Editing an antibody Fv against a putative thioredoxin-disulfide reductase

The starting design was an antibody Fv that sat across a basic, largely helical patch of a putative thioredoxin-disulfide reductase from Rosoideae incertae sedis. All structures and binding outcomes here were computed rather than measured.

The target: MGEVWDLQYRVSKRRRSMALAKVQEIVSANPVVIFSERYESYSVCVKQLFFLKLGAPYKAIDLDDESDAIEIHAALAKWTGQMRLPSVFIGGKHIGDCLKTWDLHHEGKLVPLLTEAQVACPLAQVLTESPEDEFPQPTLEKRKSLE

The starting Fv: VH: DVQLQESGPSLVKPSQTLSLTCSVTGDSTVLAEVSWIRKFPGNRLEYMGYVDKGGLTNYNPSLKSRISITRDTSKNQYYLDLNSVTTEDTATYYCANDDLDYWGQGTLVTVSA VL: DIVLTQSPATLSVTPGNSVSLSCRASQSVETDLHWYQQKSHESPRLLIKYTSELLSGIPSRFSGSGSGTDFTLSINSVETEDFGMYFCQQELRFPYTFGGGTKLEIK

In silico complex, binder last:
């Protein structure tokens, strides 16, 4: 039985549905929402993308702080099909986890999604042929070690 | 409001696959999942399983590998397949929404040689 | 699986009298218990969800109570349209299960 099914068996349908309503309200009320775990490396990594690289505001829900953490996790997993945290939402849409969000950034697709959701990215750089950034981007090996 | 309706054969032979369709009309944007329930002769109800918006399924262990519930989102249709039926699968079959407050009218399926 | 035992199997009542239908669970279902009515040739109709929450459009003569393992559906002043089958259903643990039903019939 997969991880999604284990989570669904541990949480009643009623409790998962209540948590889903809470999650959807948060996602609809905030242009950028990250469901995360405070000290987990992928959660930290994606928050740093928004904070340090883009300067974009975001709402973080650290499940460590939530009394209904398992219910929220089960609701997210069933709703989005993504078991892993962090779970990133922009403009009410599920974007993916840390790696997917960084991939969109590297493909030049993340800033347009944020702009469409009316989120300013004051630190976002115009892509140039310049070889250096003050904050190095993760490499494939660093991204693999973060998994 | 949402309306659900079951369709399919009313007679199936033992060892065959029972295949039913649940067609959804009205405001289907509120459906989170579709459930299948059956009622045996003698008024016993059995919850068979569900499929959700993402295609995830959960099946009653009593039906294990015999059951498959699927969906076609472009047609707002949901499908029940029950393999290797016996006369003990004779029942009225219903589809319903996740809150079980909207039910189809039910379709009687008889399994007989 | 959680077994729900409904009693009595059949309950005969004169319209105007009040009745109580029992549902007992083999283990705690907390308050995740629902009540359905099913009349001849009709689909089940949800009356009460989560033990005591009456659905919109259901007459106020219906009420539900209980928790854990013992649950009751009460009908004050039974009317002729109330005759039929009544089922309880638990939704705490999959697979969800139904009780065997109580037939409410005219005395």
């Amino acid at each position: 039985m997969g991880e999604v099914w284990d989570l669904q068996y541990r949480v009643s349908k009623r409790r998962r549905s209540m948590a889903l309503a809470k999650v959807q309200e948060i996602v609809s009320a905030n242009p950028v929402v990250i469901f995360s775990e405070r000290y987990e490396s992928y959660s930290v990594c994606v928050k740093q993308l928004f904070f340090l690289k883009l300067g974009a505001p975001y709402k973080a829900i650290d499940l460590d702080d939530e009394s209904d953490a398992i219910e929220i996790h089960a609701a997210l997993a069933k709703w989005t099909g993504q078991m892993r945290l962090p779970s990133v939402f922009i403009g009410g849409k599920h974007i993916g986890d840390c790696l997917k969000t960084w991939d969109l950034h590297h493909e030049g697709k993340l800033v347009p999604l944020l702009t469409e959701a009316q989120v300013a990215c004051p630190l976002a750089q115009v892509l140039t042929e310049s070889p250096e950034d003050e904050f190095p981007q993760p490499t494939l090996e660093k991204r693999k070690s973060l998994e | 409001d949402v309306q659900l309706q079951e369709s399919g054969p009313s007679l199936v032979k033992p060892s065959q696959t029972l295949s039913l369709t649940c067609s959804v009309t009205g405001d289907s944007t509120v459906l989170a999942e579709v459930s299948w329930i059956r009622k045996f002769p003698g008024n016993r109800l059995e919850y068979m399983g569900y499929v959700d918006k993402g295609g995830l399924t959960n099946y009653n262990p009593s039906l294990k590998s015999r059951i498959s519930i699927t969906r076609d989102t472009s047609k707002n249709q949901y499908y029940l397949d029950l393999n290797s039926v016996t006369t003990e699968d004779t029942a009225t079959y219903y589809c319903a929404n996740d809150d079980l407050d909207y039910w189809g009218q039910g379709t009687l399926v008889t399994v007989s040689a | 699986d959680i077994v729900l035992t409904q009693s009595p199997a059949t309950l005969s009542v004169t319209p105007g009298n009040s009745v109580s239908l029992s549902c007992r669970a083999s283990q705690s279902v907390e308050t995740d218990l629902h009540w359905y009515q099913q009349k001849s040739h009709e689909s089940p109709r949800l009356l009460i969800k989560y033990t005591s929450e009456l659905l919109s459009g259901i007459p106020s003569r219906f009420s539900g109570s209980g928790s854990g393992t013992d649950f009751t559906l009460s009908i004050n002043s039974v009317e002729t349209e109330d005759f039929g089958m009544y089922f309880c259903q638990q939704e705490l643990r999959f697979p969800y299960t139904f009780g065997g039903g109580t037939k409410l019939e005219i005395k």

Numbering runs sequentially along each chain. Binder residues are labeled heavy or light, and unlabeled ones belong to the target.

Heavy E33 and heavy D52 formed salt bridges with K78, and heavy Y50 hydrogen-bonded to it. K13 met light E91 and heavy D98. Light D32, light E53, light T31 and light Y50 gathered around R14, while light E30 paired with R15. Heavy L56 and heavy N58 lay against W5, and light F94 against Y9.

In the first step, the heavy D52R + light D32Y + light F94H form was predicted to grip the target less tightly. It found no reliable pose, so its contacts were unknown. Heavy D52 and light D32 had paired with K78 and R14, and removing both acids while putting arginine near a lysine plausibly hurt.

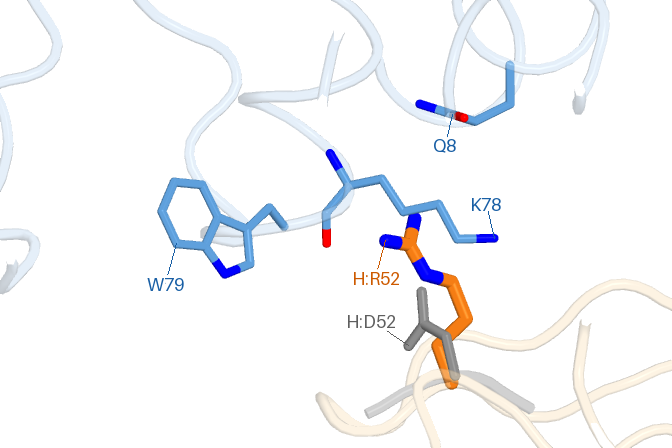
Heavy D52R, laid onto the earlier pose near Q8, K78 and W79, with the old side chain gray, the new one orange and target residues blue. Dashes in these pictures mark polar contacts in a single prediction; a bond that most other predictions lack is treated as absent in the text.

When heavy G54H was modeled, the complex was greatly stabilized. The glycine, in CDR-H2, had made no steady contact. Histidine hydrogen-bonded to the backbone of K78, W79 and G81 and nestled against W79, T80 and G81, although heavy L56 left W5. A flat, polar ring seemed well suited to the exposed backbone at this helix end. This became the running best.

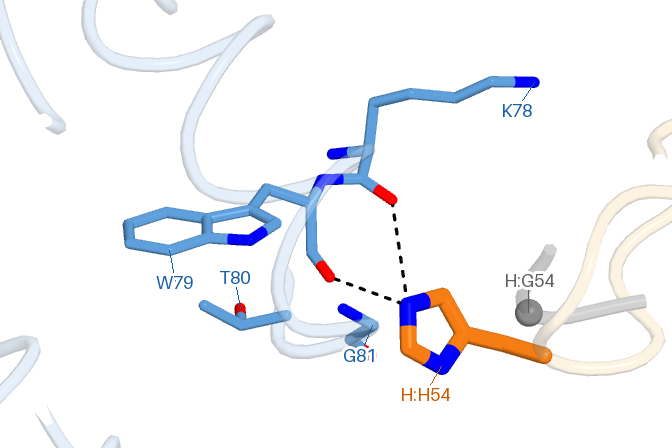
Heavy G54H with K78, W79, T80 and G81.

The heavy D52T + light E91D + light F94L variant was predicted to bind more tightly than the running best. Threonine traded the salt bridge for close contact with K78. Light D91 stayed against K13, with a backbone hydrogen bond instead of a salt bridge. Light L94 reached Q8 and Y9, where phenylalanine no longer held steady contact, and the heavy Y59 backbone bonded to Y9. Smaller side chains may have allowed a closer fit. All three edits were kept.

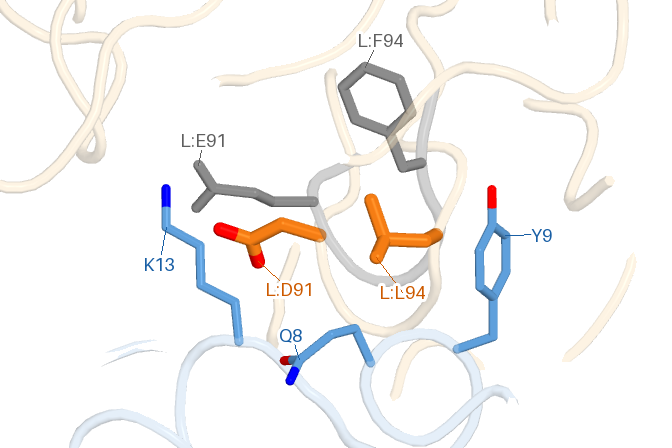
Light E91D and light F94L with Q8, Y9 and K13.

The predicted effect of heavy T52H + heavy L56I + light D91T on affinity was strongly detrimental. The old residues had touched K78, G81 and K13 respectively, and the variant had no dependable pose. Crowding beside K78 or losing the acid near K13 might have contributed.

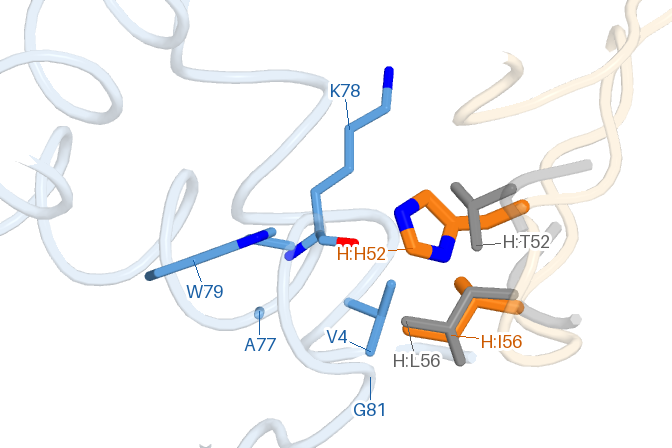
Heavy L56I and heavy T52H with V4, A77, K78, W79 and G81.

With heavy E33Y + heavy L56F + heavy D99N introduced, binding was expected to weaken sharply. The model could not place this variant with any certainty. Heavy L56 had rested on G81 and heavy D99 only grazed K13, but heavy E33 had supplied a salt bridge to K78, making its loss a reasonable suspect.

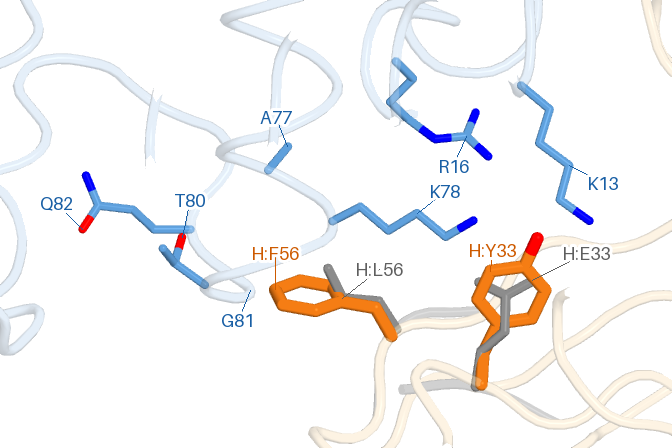
Heavy L56F and heavy E33Y, laid onto the earlier pose near K13, R16, A77, K78 and T80 to Q82.

The binder with heavy D98E + light L92Y was a stronger predicted hit than the running best. Glutamate, in CDR-H3, kept the backbone hydrogen bond to K13 and added a salt bridge to K78, probably because it is one carbon longer. Tyrosine lay against S12 as leucine had, and light D91 gained a salt bridge to K13. Both edits were carried forward.

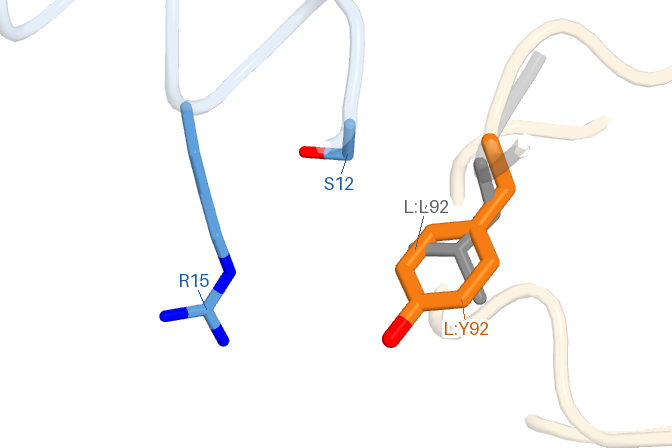
Light L92Y with S12 and R15.

The heavy L56I + light Y96I form was predicted to hold the target far less tightly. Isoleucine at heavy 56 met W5 and G81, where leucine had only skimmed A77 and K78. However, light I96 lost the tyrosine's contact with K13, and heavy H54 slipped off G81. The aromatic ring may have been supporting the lysine's hydrocarbon stem.

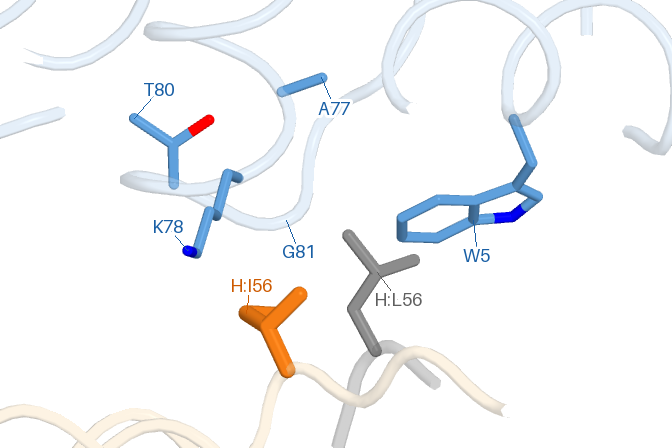
Heavy L56I with W5, A77, K78, T80 and G81.

Modeling light D91Y strongly destabilized the complex. Tyrosine still touched K13 but lost the aspartate's salt bridge and backbone hydrogen bond. Heavy E98 also exchanged its backbone bond to K13 for a salt bridge. This lone edit suggested that a bulky neutral ring disturbed the arrangement around the lysine.

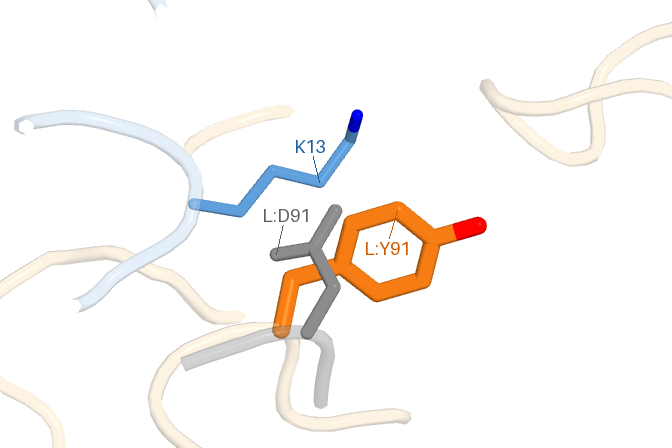
Light D91Y with K13.

The light Y50Q variant was predicted to bind about as tightly as the running best. Glutamine only brushed R14, which the tyrosine had lain against. Light T31 lost its hydrogen bond to R14 and light D32 its close packing, but light E30 gained a salt bridge there, perhaps compensating. The edit was not kept.

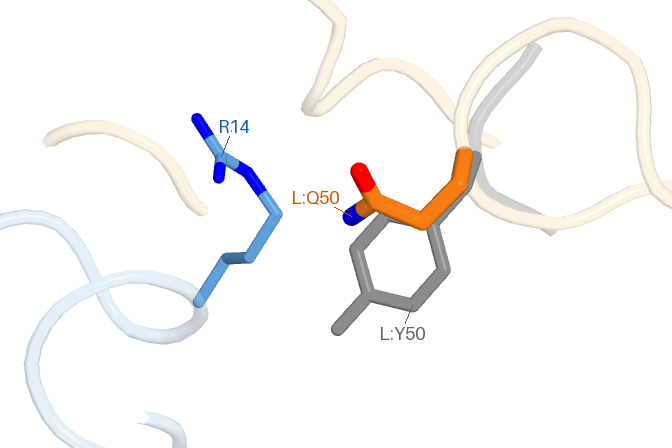
Light Y50Q with R14.

For light P95V, essentially no effect on affinity was expected. Both proline and valine made only glancing contact with Y9, so this CDR-L3 side chain appeared to contribute little directly. Proline stayed.

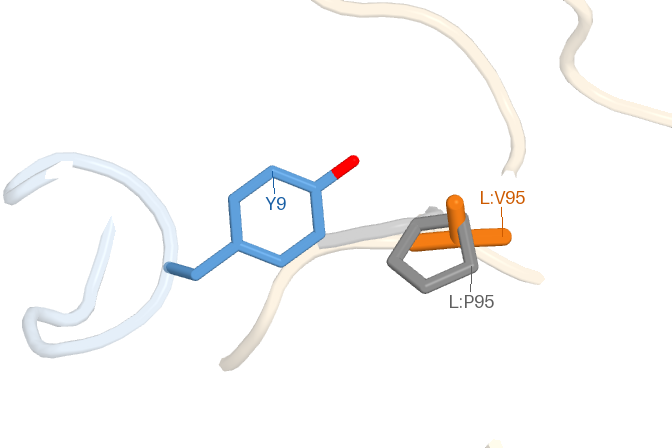
Light P95V with Y9.

Introducing light Y50N + light L94D was expected to weaken binding. Asparagine scarcely reached R14, and aspartate kept Y9 but lost Q8. The heavy Y59 bond to Y9 and the light D91 salt bridge also disappeared, despite new interactions from light E30 and light D32. Since glutamine had been tolerated at light 50, placing a charge against the Y9 ring seemed the likelier cost.

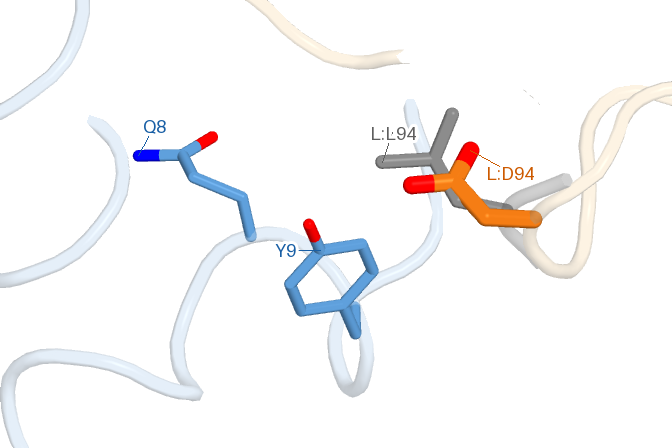
Light L94D with Q8 and Y9.

The binder with heavy T52Y + light D91Y + light L94F was a much weaker predicted hit. Heavy Y52 still met K78, and light Y91 kept the backbone bond to K13 this time, though not the salt bridge. Light F94 missed Q8, and heavy N58 and heavy Y59 both let go of Y9. Light D91Y had already been costly alone, so the other rings could not be judged separately.

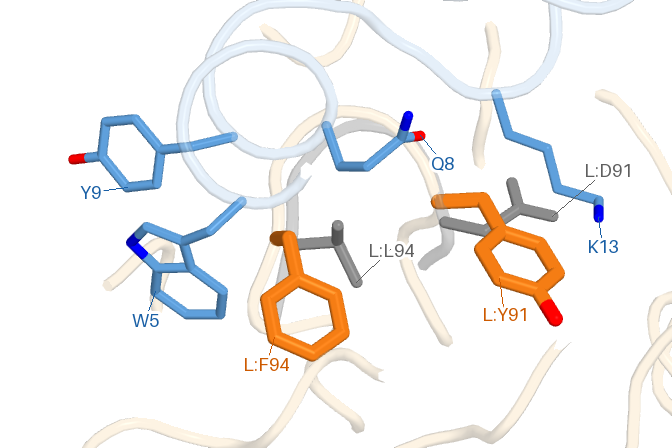
Light D91Y and light L94F with W5, Q8, Y9 and K13.

The heavy H54G + heavy E98D + light L94F form had a far looser predicted grip. Each edit restored a starting residue. Glycine gave up the contacts with W79, T80 and G81, aspartate lost the salt bridge to K78, and phenylalanine touched Y9 without Q8. The histidine's earlier solo gain suggested that its removal explained a good part of the drop.

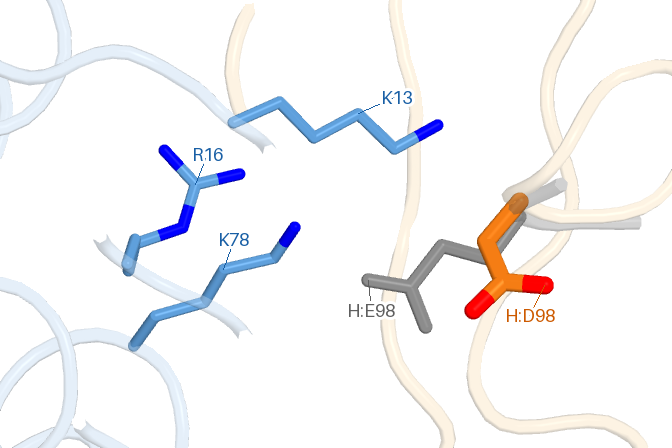
Heavy E98D with K13, R16 and K78.

When heavy Y50D + light V29I + light T31E was modeled, the complex was stabilized. Heavy D50 lost the tyrosine's contact with K78, light 29 made no steady contact before or after, and light E31 only grazed R14, which threonine had hydrogen-bonded. Elsewhere, heavy N58 settled against W5 and light E30 paired with R14, while light D91 lost its salt bridge. The contacts did not clearly explain the gain, though extra negative charge may have suited this basic surface. All three edits joined the running best.

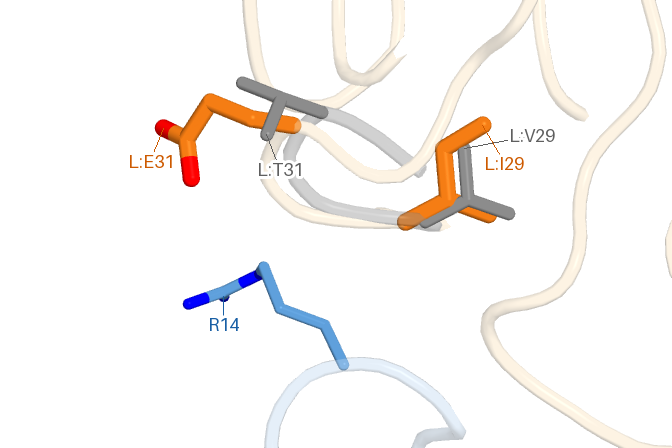
Light T31E and light V29I with R14.

The light Y50H + light D91R + light R93P variant was predicted to bind much less tightly than the running best. Histidine preserved the contact with R14, and arginine those with K13, but this put like charges together. Proline lost light R93's packing and hydrogen bond to R10, and the salt bridge from light D32 to R14 broke. Either repulsion or a reshaped CDR-L3 could have been responsible.

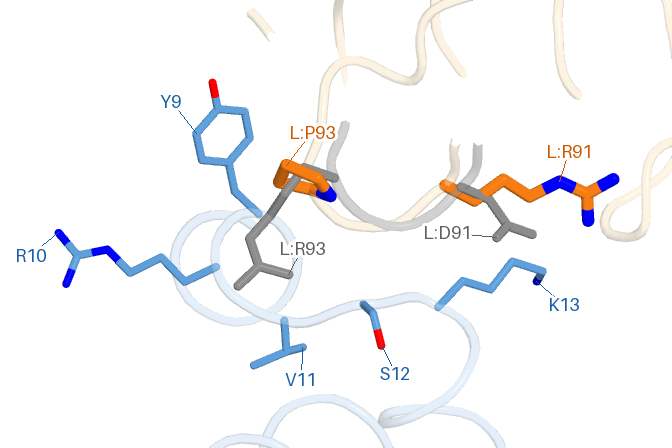
Light D91R and light R93P with the target stretch from Y9 to K13.

For heavy E33A + heavy D99T + light L94V, the expected effect on affinity was severely detrimental. No trustworthy pose emerged. Alanine could not replace the salt bridge to K78, and valine offered less reach toward Q8 and Y9. Heavy D99 had been marginal at K13, but it again changed alongside heavy E33, leaving their roles entangled.

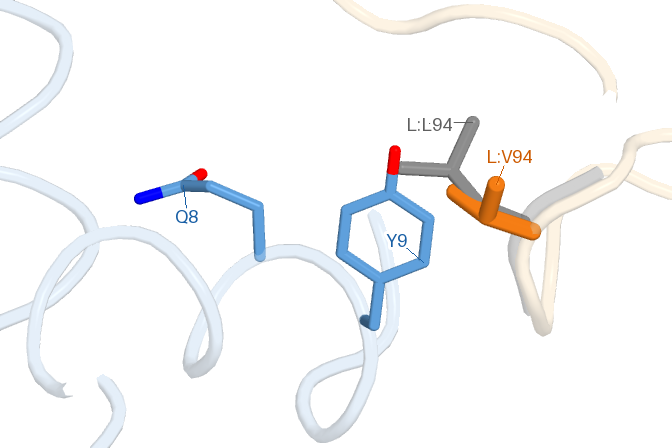
Light L94V, laid onto the earlier pose near Q8 and Y9.

With heavy E98Y + light R93K + light L94I, binding was expected to fall steeply. Tyrosine kept the K13 contacts, touched K78 and hydrogen-bonded to R16, but lost the K78 salt bridge. Lysine did not hold R10 as arginine had, isoleucine missed Q8, and heavy T52 left K78. The new hydrogen bond apparently could not offset these losses.

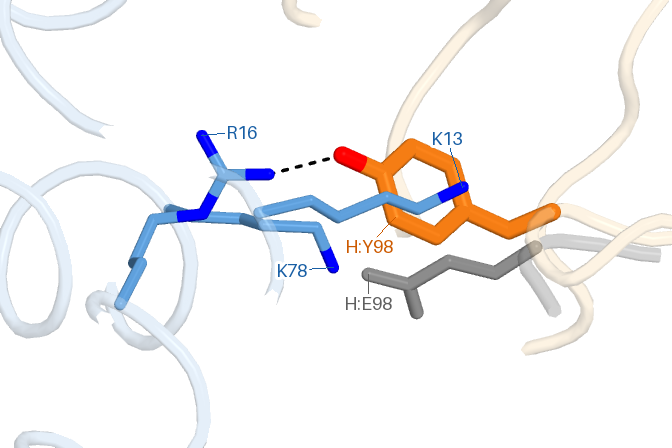
Heavy E98Y with K13, R16 and K78.

The best design overall came from step fourteen and carried heavy Y50D + heavy D52T + heavy G54H + heavy D98E + light V29I + light T31E + light E91D + light L92Y + light F94L. It had a confidently modeled interface and was predicted to bind far better than the start.

Its sequence: VH: DVQLQESGPSLVKPSQTLSLTCSVTGDSTVLAEVSWIRKFPGNRLEYMGDVTKHGLTNYNPSLKSRISITRDTSKNQYYLDLNSVTTEDTATYYCANEDLDYWGQGTLVTVSA VL: DIVLTQSPATLSVTPGNSVSLSCRASQSIEEDLHWYQQKSHESPRLLIKYTSELLSGIPSRFSGSGSGTDFTLSINSVETEDFGMYFCQQDYRLPYTFGGGTKLEIK

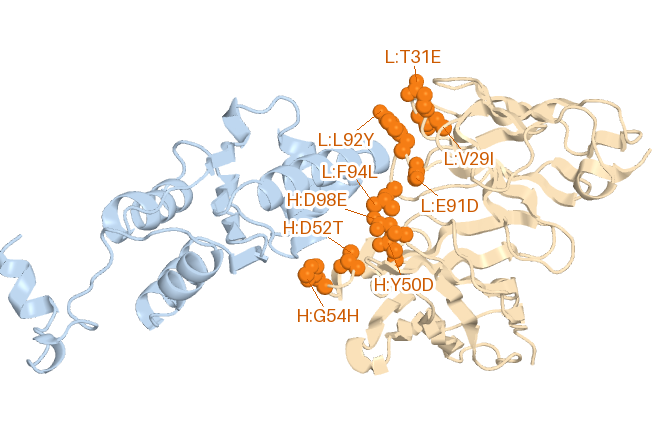
The whole final complex, with the target pale blue, the binder pale orange and side chains that differ from the start as orange spheres.

The predictions favored acids facing the target's basic residues: glutamates at heavy 33 and heavy 98 for K78, and light E30 and light D32 around R14 and R15. At K13 they favored a small acid at light 91, even though its salt bridge came and went. The clearest single gain was histidine at heavy 54, against W79 to G81. Compact threonine at heavy 52, leucine at light 94 against Q8 and Y9, and arginine at light 93 against R10 were also favored, though only in combined edits. Heavy L56, heavy T57 and heavy N58 covered W5, and light Y92 covered S12.

Light 50 tolerated glutamine and light 95 tolerated valine. The predictions argued most directly against tyrosine at light 91 and glycine at heavy 54. With less certainty, they also argued against bulky residues at heavy 52, positive charge beside K13 or K78, removing the glutamates that held K78, and replacing light L94 or light Y96.